# Side-chain recognition between a minibinder and a DUF7793 protein

The target is a DUF7793 domain-containing protein from Bacteroidota.

Target sequence: MNTIETDFDFGKVKIQDDIVIAEMKEGITFDINYNTEFLKFCKDHFKGKTYGYISNRIHSYSVNPTVYIDTAKNSNIRAIAVVSSDPINKGNANIERQFFEHPFEVFSTLEQAIAWMNETLSN

Starting minibinder: SERRKERRDLLKLILEVLFEIKGKYGIPASEINKVTSLLDKANFPDAKTEEEVLKIVLEYVRELLKDHPEYAGDEKKIARKYVKKFFEEKRAAQ

Structure prediction before any mutation:
């Protein structure tokens, strides 16, 4: 298992095998500009290969869920998992799901999200 | 379905307005997240006109600004601008 970790202004990003795990900083707004920077980093690593994205929401931050429309069109992200035990984050993730055209699921633990992602990427 | 697409379009409109207002007034992430989370289970009335759609949008705008009476001002103008654009885009897509 190879692990890469990079710090951005918006948060920390880890790559483990074919999974990208991001933890956004407290209070940031994850906008189209940060998403473009994030997607470029992933594209540079994965090139044309598909991969999974896990949003590990250990901090409170905001994102306009409509940025996921761009993500679906302009990336090789095959599936998204959101990790949170907070009902507000779970409710917002359900809204975000509606703007992403591929598998999108919400989990209470990172371990659950990784397991689901590995199974989803194998299909 | 057509119904699911209509809901998604209205959600997009509401979110665009809320995030514009968040940015204008510097509203914290925790506050907007509480308001946007209400959209998950929202059941929107059937709305066909600009004023009917604006009424729906303004319900969420008022919720976002309920603890900020000092921000009363441009929020209705912002919402109306986005609602007009929403209907212009619908006509252009026909």
């Amino acid at each position: 298992m190879n692990t890469i970790e990079t710090d951005f202004d918006f948060g920390k990003v880890k790559i483990q095998d074919d999974i990208v795990i991001a933890e956004m900083k407290e209070g940031i707004t994850f906008d189209i500009n940060y998403n473009t920077e994030f997607l470029k980093f992933c594209k540079d690593h994965f090139k044309g290969k598909t991969y999974g994205y896990i949003s590990n929401r250990i901090h409170s931050y905001s994102v306009n869920p409509t940025v996921y429309i761009d993500t679906a069109k302009n990336s090789n992200i095959r599936a998204i998992a959101v990790v949170s035990s907070d009902p507000i984050n779970k409710g917002n993730a359900n809204i975000e799901r509606q703007f992403f055209e591929h598998p999108f699921e919400v989990f209470s633990t990172l371990e659950q999200a990784i397991a689901w992602m590995n199974e989803t990427l194998s299909n | 379905s057509e119904r699911r697409k209509e809901r998604r379009d209205l959600l997009k409109l509401i979110l665009e307005v809320l995030f514009e207002i968040k940015g204008k007034y510097g509203i914290p992430a925790s506050e907007i997240n509480k308001v946007t989370s209400l959209l998950d289970k929202a059941n929107f009335p059937d709305a066909k006109t600009e004023e009917e759609v604006l009424k729906i949008v303004l319900e969420y705008v008022r919720e976002l600004l309920k603890d900020h009476p000092e921000y009363a001002g441009d929020e209705k103008k912002i919402a109306r601008k986005y609602v007009k654009k929403f209907f212009e885009e619908k006509r252009a897509a026909q």

All structures and binding effects described here are computed predictions, not measurements.

## The second helix and target residues 88 to 95

With D to G at position 40, the binder is predicted to perform like the running best, here the starting design. In the binder's second helix, D40 lies against target G91, N94 and I95 and hydrogen-bonds to N94. Glycine gives up the bond and only grazes these residues. Binder R7 and R8 pick up contacts with target Q98, which may compensate. The mutation is not kept.

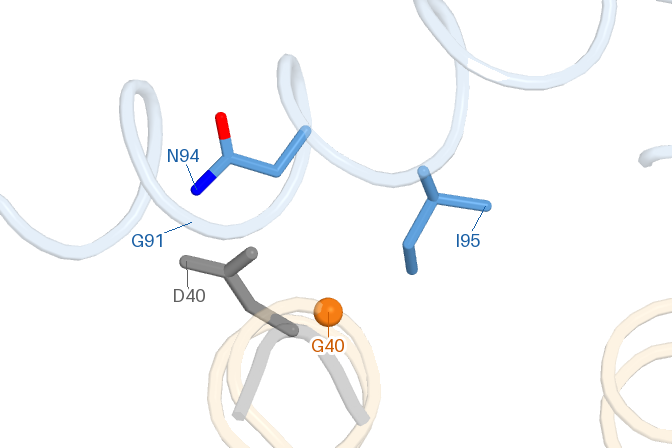
D to G at binder position 40 beside target G91, N94 and I95, with the old side chain gray, the new one orange and target residues blue. Only one of the repeated predictions is pictured each time, with dashes for its possible hydrogen bonds; the text follows the consensus of the predictions, so the two can differ.

According to the prediction, the mutant with D to L at position 40 binds worse than the running best. Leucine covers the same target residues without the hydrogen bond, while binder S37 loses target I88 and binder L39 loses target I95. Since glycine also lacks the bond, the likelier cause is a bulky, nonpolar group unsettling its neighbors. D40 stays.

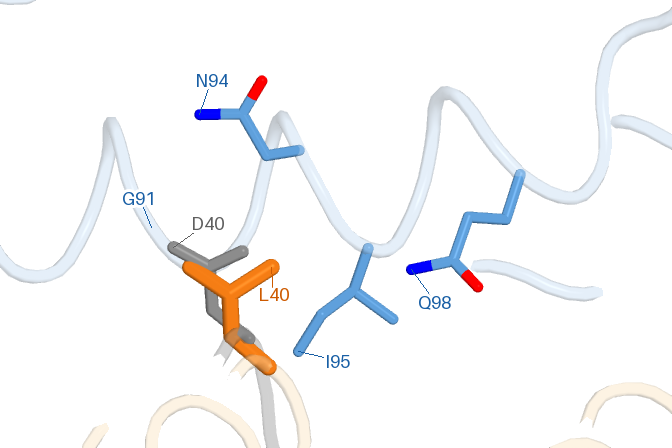
D to L at binder position 40, with target G91, N94, I95 and Q98.

The S to A mutation at position 37 is neutral for predicted affinity. Both residues rest on target I88 and hydrogen-bond through the backbone to target N92. Neither contact needs the serine hydroxyl, which plausibly explains the tolerance. The running best is unchanged.

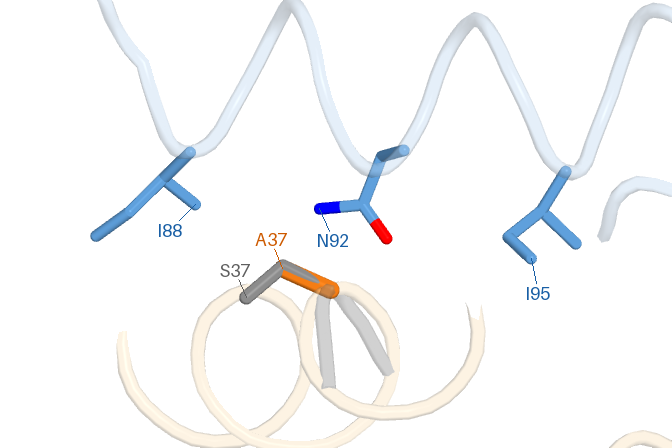
S to A at binder position 37, with target I88, N92 and I95.

Introduced into this binder, N to H at position 33 is a setback for modelled binding. N33, also in the second helix, hydrogen-bonds to the backbone of target Y61 and, through its own backbone, to target N92. Histidine keeps the N92 bond and leans on target S62 and N92, but the Y61 bond disappears, and binder K34 and S37 lose target I88. The ring seems a poor substitute for a compact amide that can reach a backbone partner. N33 is retained.

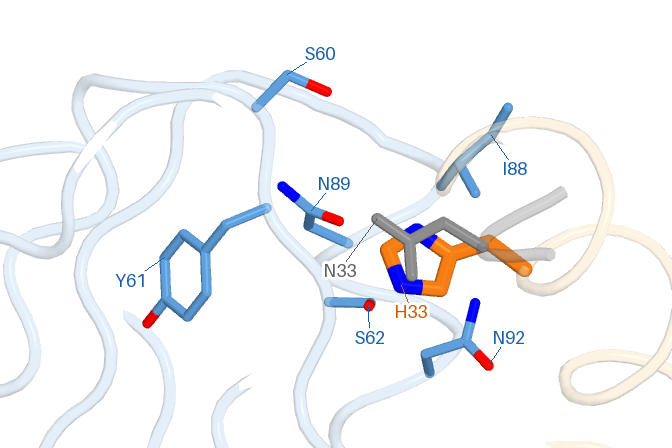
N to H at binder position 33, with target S60, Y61, S62, I88, N89 and N92.

## The helical faces at target F99 and I95

For K to N at position 12, the computed effect on binding is neutral. From the first helix, the long lysine lies along target T66, I69 and F99; the shorter asparagine reaches only F99. Binder R8 gains a salt bridge to target E101, possibly offsetting the loss. The mutation is set aside.

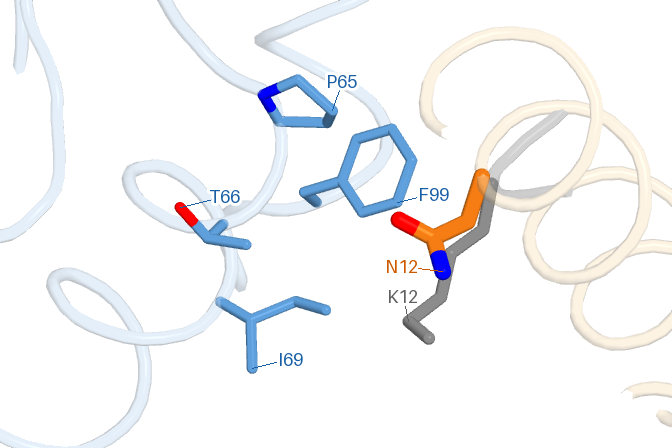
K to N at binder position 12, with target P65, T66, I69 and F99.

With L to R at position 39, the binder is predicted to fall far short of the running best. L39 makes a hydrophobic contact from the second helix to target I95. The mutant yields no reliable bound arrangement, so its contacts cannot be read. A long, charged side chain may be hard to accommodate beside that nonpolar residue. L39 stays.

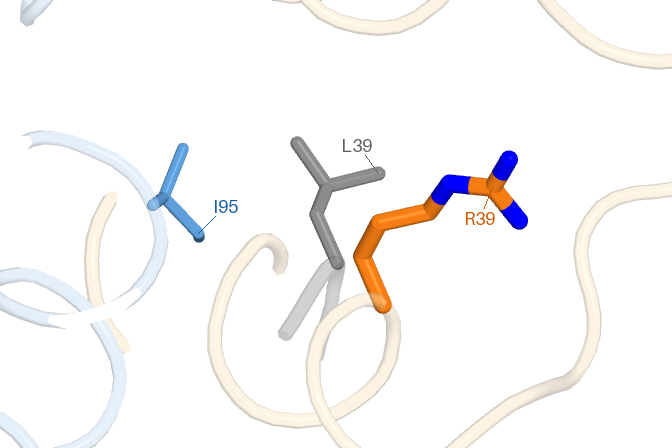
L to R at binder position 39 near target I95, with the mutant overlaid on the earlier design's pose.

## The target's S62 loop and the binder's third helix

The prediction has the mutant with I to F at position 32 binding better than the running best. I32, in the second helix, only brushes target S62, whereas phenylalanine settles against it. Binder N33 gains a hydrogen bond to S62, and binder A29 loses touch with that serine. The larger ring probably fills space that isoleucine leaves open beside the loop. This mutant becomes the running best.

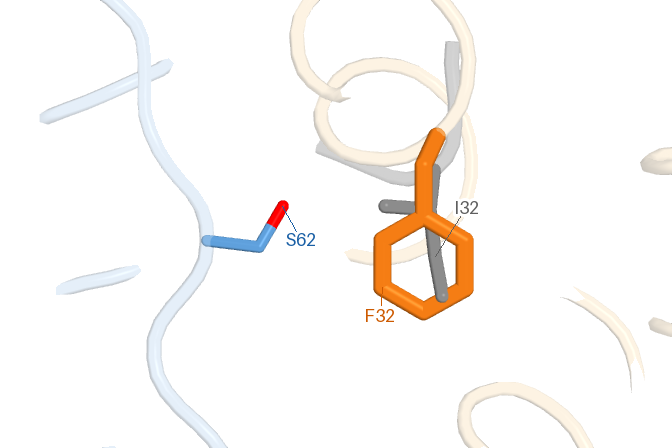
I to F at binder position 32, with target S62.

The R to E mutation at binder position 62 leaves expected affinity about the same. Neither side chain makes a lasting contact with the target from this third-helix site, which probably explains why reversing the charge matters so little. It is not adopted.

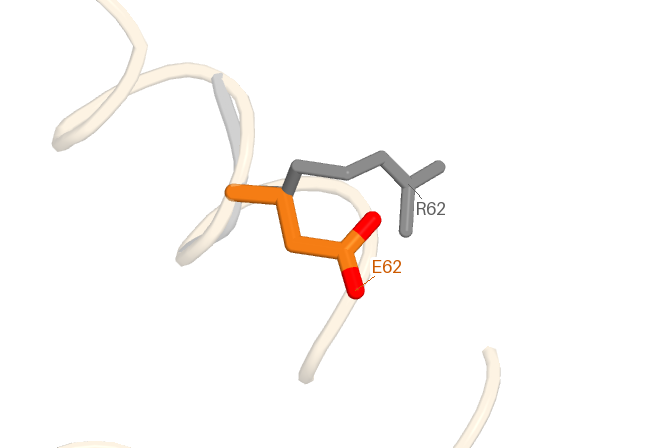
R to E at binder position 62, with no target residue near enough to be drawn.

## Along the second helix

Placed in the running best, L to S at position 39 is a neutral change for predicted binding. Serine hardly reaches target I95, and contacts elsewhere reshuffle: binder R8 gains target Q98, while binder L15 loses target F99. The leucine contact thus appears dispensable, suggesting that arginine's penalty comes from the length or charge it adds. L39 is kept.

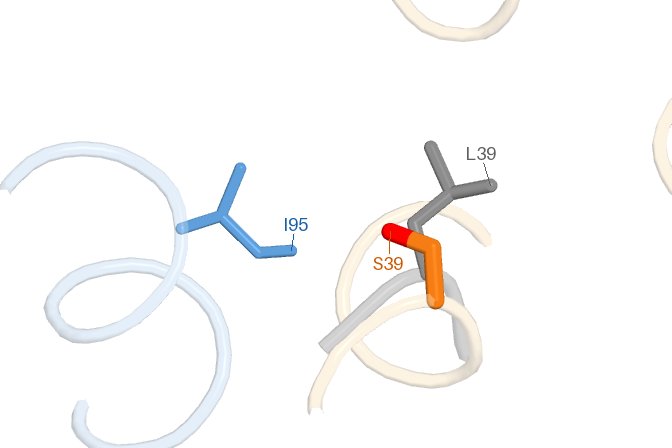
L to S at binder position 39, with target I95.

For A to M at binder position 29, the computed verdict is neutral. Alanine touches target Y61, and methionine extends this to target G27, S60 and S62. However, binder F19 loses its contact with S62, and the hydrogen bonds from binder K22 to target T29 and from binder N33 to S62 vanish. The wider coverage seems to be paid for by its neighbors, and A29 remains.

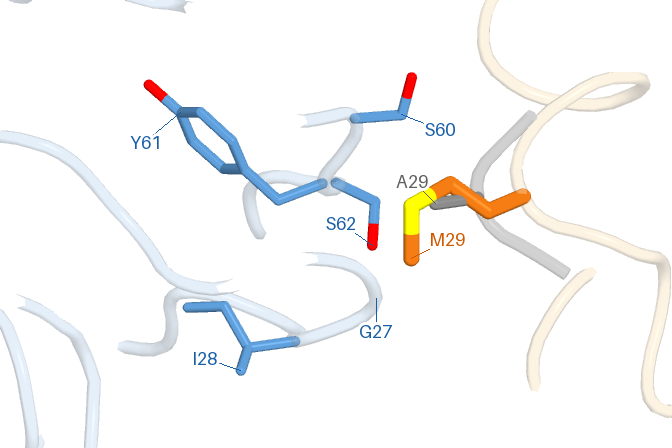
A to M at binder position 29, with target G27, I28, S60, Y61 and S62.

With T to Y at position 36, the binder underperforms the running best by a large margin in the prediction. T36 hydrogen-bonds to target N92; tyrosine instead presses against N92 and target P65. Binder N33 loses its backbone bond to N92, binder F32 loses target S62, and binder S37 loses target I88. The site probably has too little room for the ring, which would disturb the seating of the second helix. T36 stays.

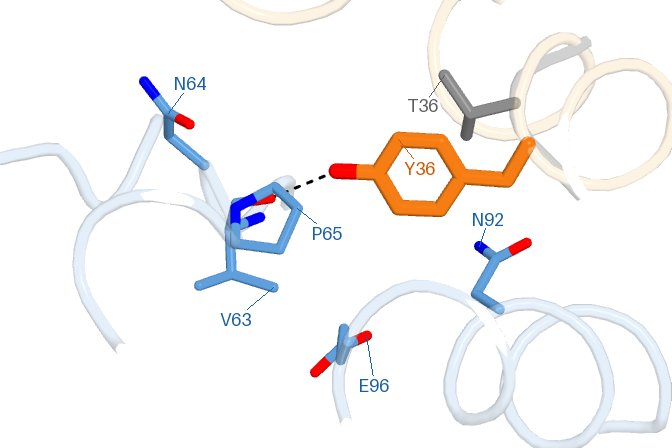
T to Y at binder position 36, with target V63, N64, P65, N92 and E96.

## The first helix and the loop after the second

The mutant with K to F at position 22 is predicted to bind no differently from the running best. K22, in the first helix, hydrogen-bonds to target T29. Phenylalanine cannot make that bond and finds no stable partner on the target. Nearby, binder A29 regains target S62 as binder F19 and N33 lose it. The lysine's bond appears to contribute little, and the mutation is not taken up.

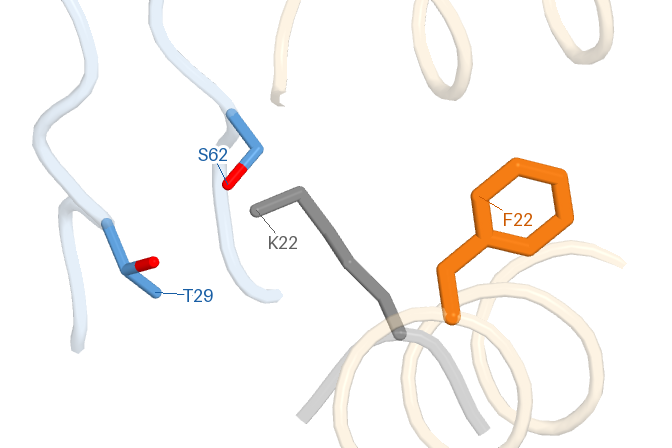
K to F at binder position 22, with target T29 and S62.

The K to E mutation at position 22 is neutral with respect to modelled affinity. Glutamate trades the hydrogen bond to target T29 for one to target S62, while binder F19 and N33 again lose that serine. Positive, aromatic and negative side chains all fare alike, suggesting a permissive edge of the interface. K22 remains.

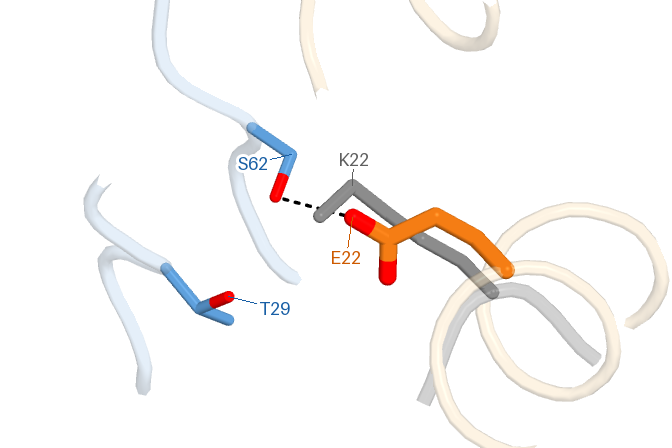
K to E at binder position 22, with target T29 and S62.

Introduced into the first helix, L to F at position 15 is an improvement for predicted binding. Leucine lies against target P65 and F99; phenylalanine keeps P65 and exchanges F99 for target I95. Binder R8 gains target Q98, although binder K12 loses F99, binder F19 loses P65, and the bond from binder K22 to target T29 goes. Aromatic rings pack well against proline and aliphatic side chains, so a snugger hydrophobic fit between P65 and I95 may outweigh these losses. This mutant, which also carries F32, becomes the running best.

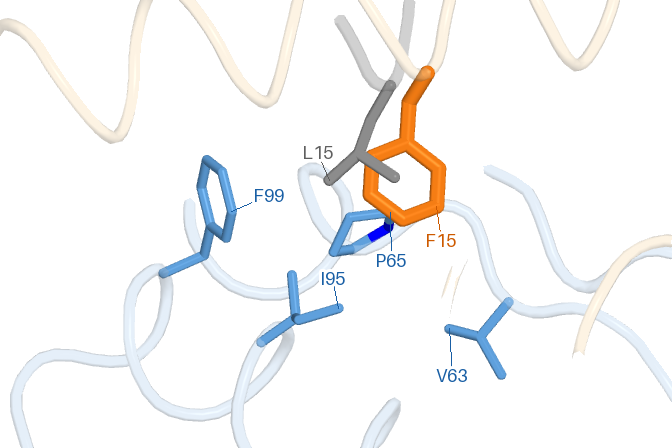
L to F at binder position 15, with target V63, P65, I95 and F99.

For R to E at position 3, the predicted effect on binding is neutral. At the start of the first helix, neither residue engages the target consistently, so the charge reversal has no evident contact to alter. R3 is retained.

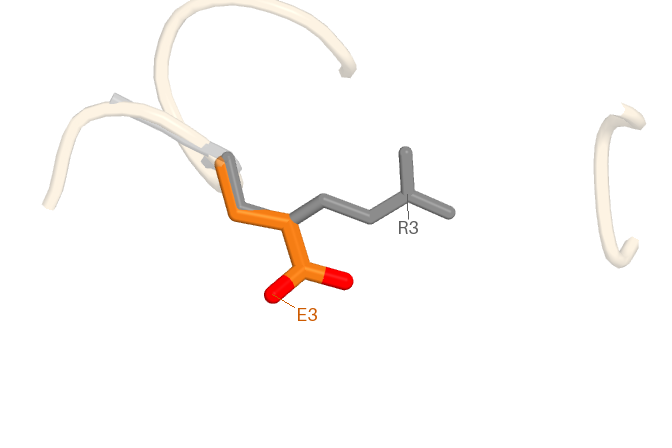
R to E at binder position 3, with no target residue within drawing range.

With D to P at position 46, the binder is expected to perform like the running best. Neither residue at this loop position holds a contact with the target, and the loop apparently tolerates proline's restricted backbone. Binder R8 loses target Q98, a change the local contacts do not explain. The mutation is not carried forward.

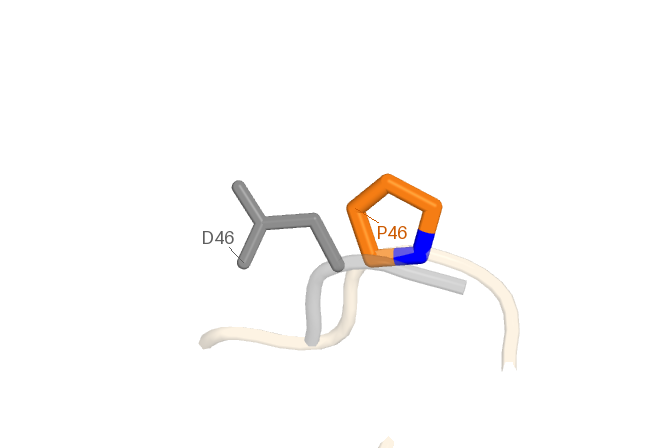
D to P at binder position 46, with no target residue close enough to appear.

## The complete interface

The best design overall combines I to F at position 32 with L to F at position 15, and is predicted to bind far better than the starting design.

Final minibinder: SERRKERRDLLKLIFEVLFEIKGKYGIPASEFNKVTSLLDKANFPDAKTEEEVLKIVLEYVRELLKDHPEYAGDEKKIARKYVKKFFEEKRAAQ

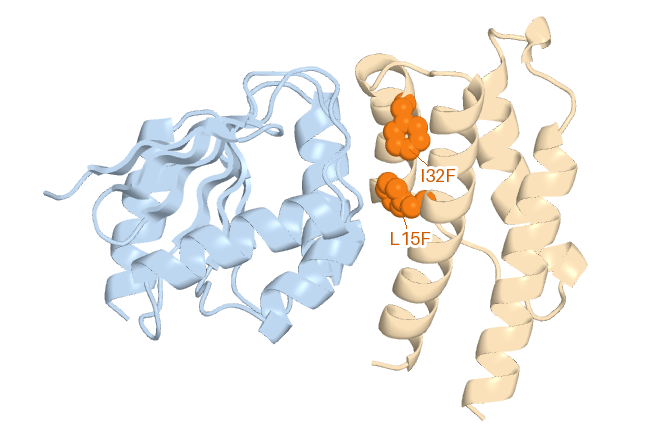
The whole final complex, with the target pale blue, the binder pale orange and side chains that differ from the start as orange spheres.

The predictions favor aromatic side chains at binder position 15, between target P65 and I95, and at position 32, against target S62. Binder F19 covers target T29 and S62 to N64, while binder R7, R8 and L11 meet the target's Q98 and F99 patch, though none of these is itself mutated here.

In the second helix, they favor compact polar residues: N33 bonding to the target's Y61 backbone, S62 and N92, and T36 bonding to N92. Serine or alanine suits binder position 37, aspartate or glycine suits 40, and leucine or serine suits 39. Binder positions 3, 12, 22, 29, 46 and 62 accept the changes tried without predicted gain.

The mutations to avoid, according to the predictions, are tyrosine at binder position 36 and arginine at 39 above all, followed by histidine at 33 and leucine at 40. Added bulk appears to help where it fills open space, and to hurt where it crowds the second helix against the target around N92 and I95.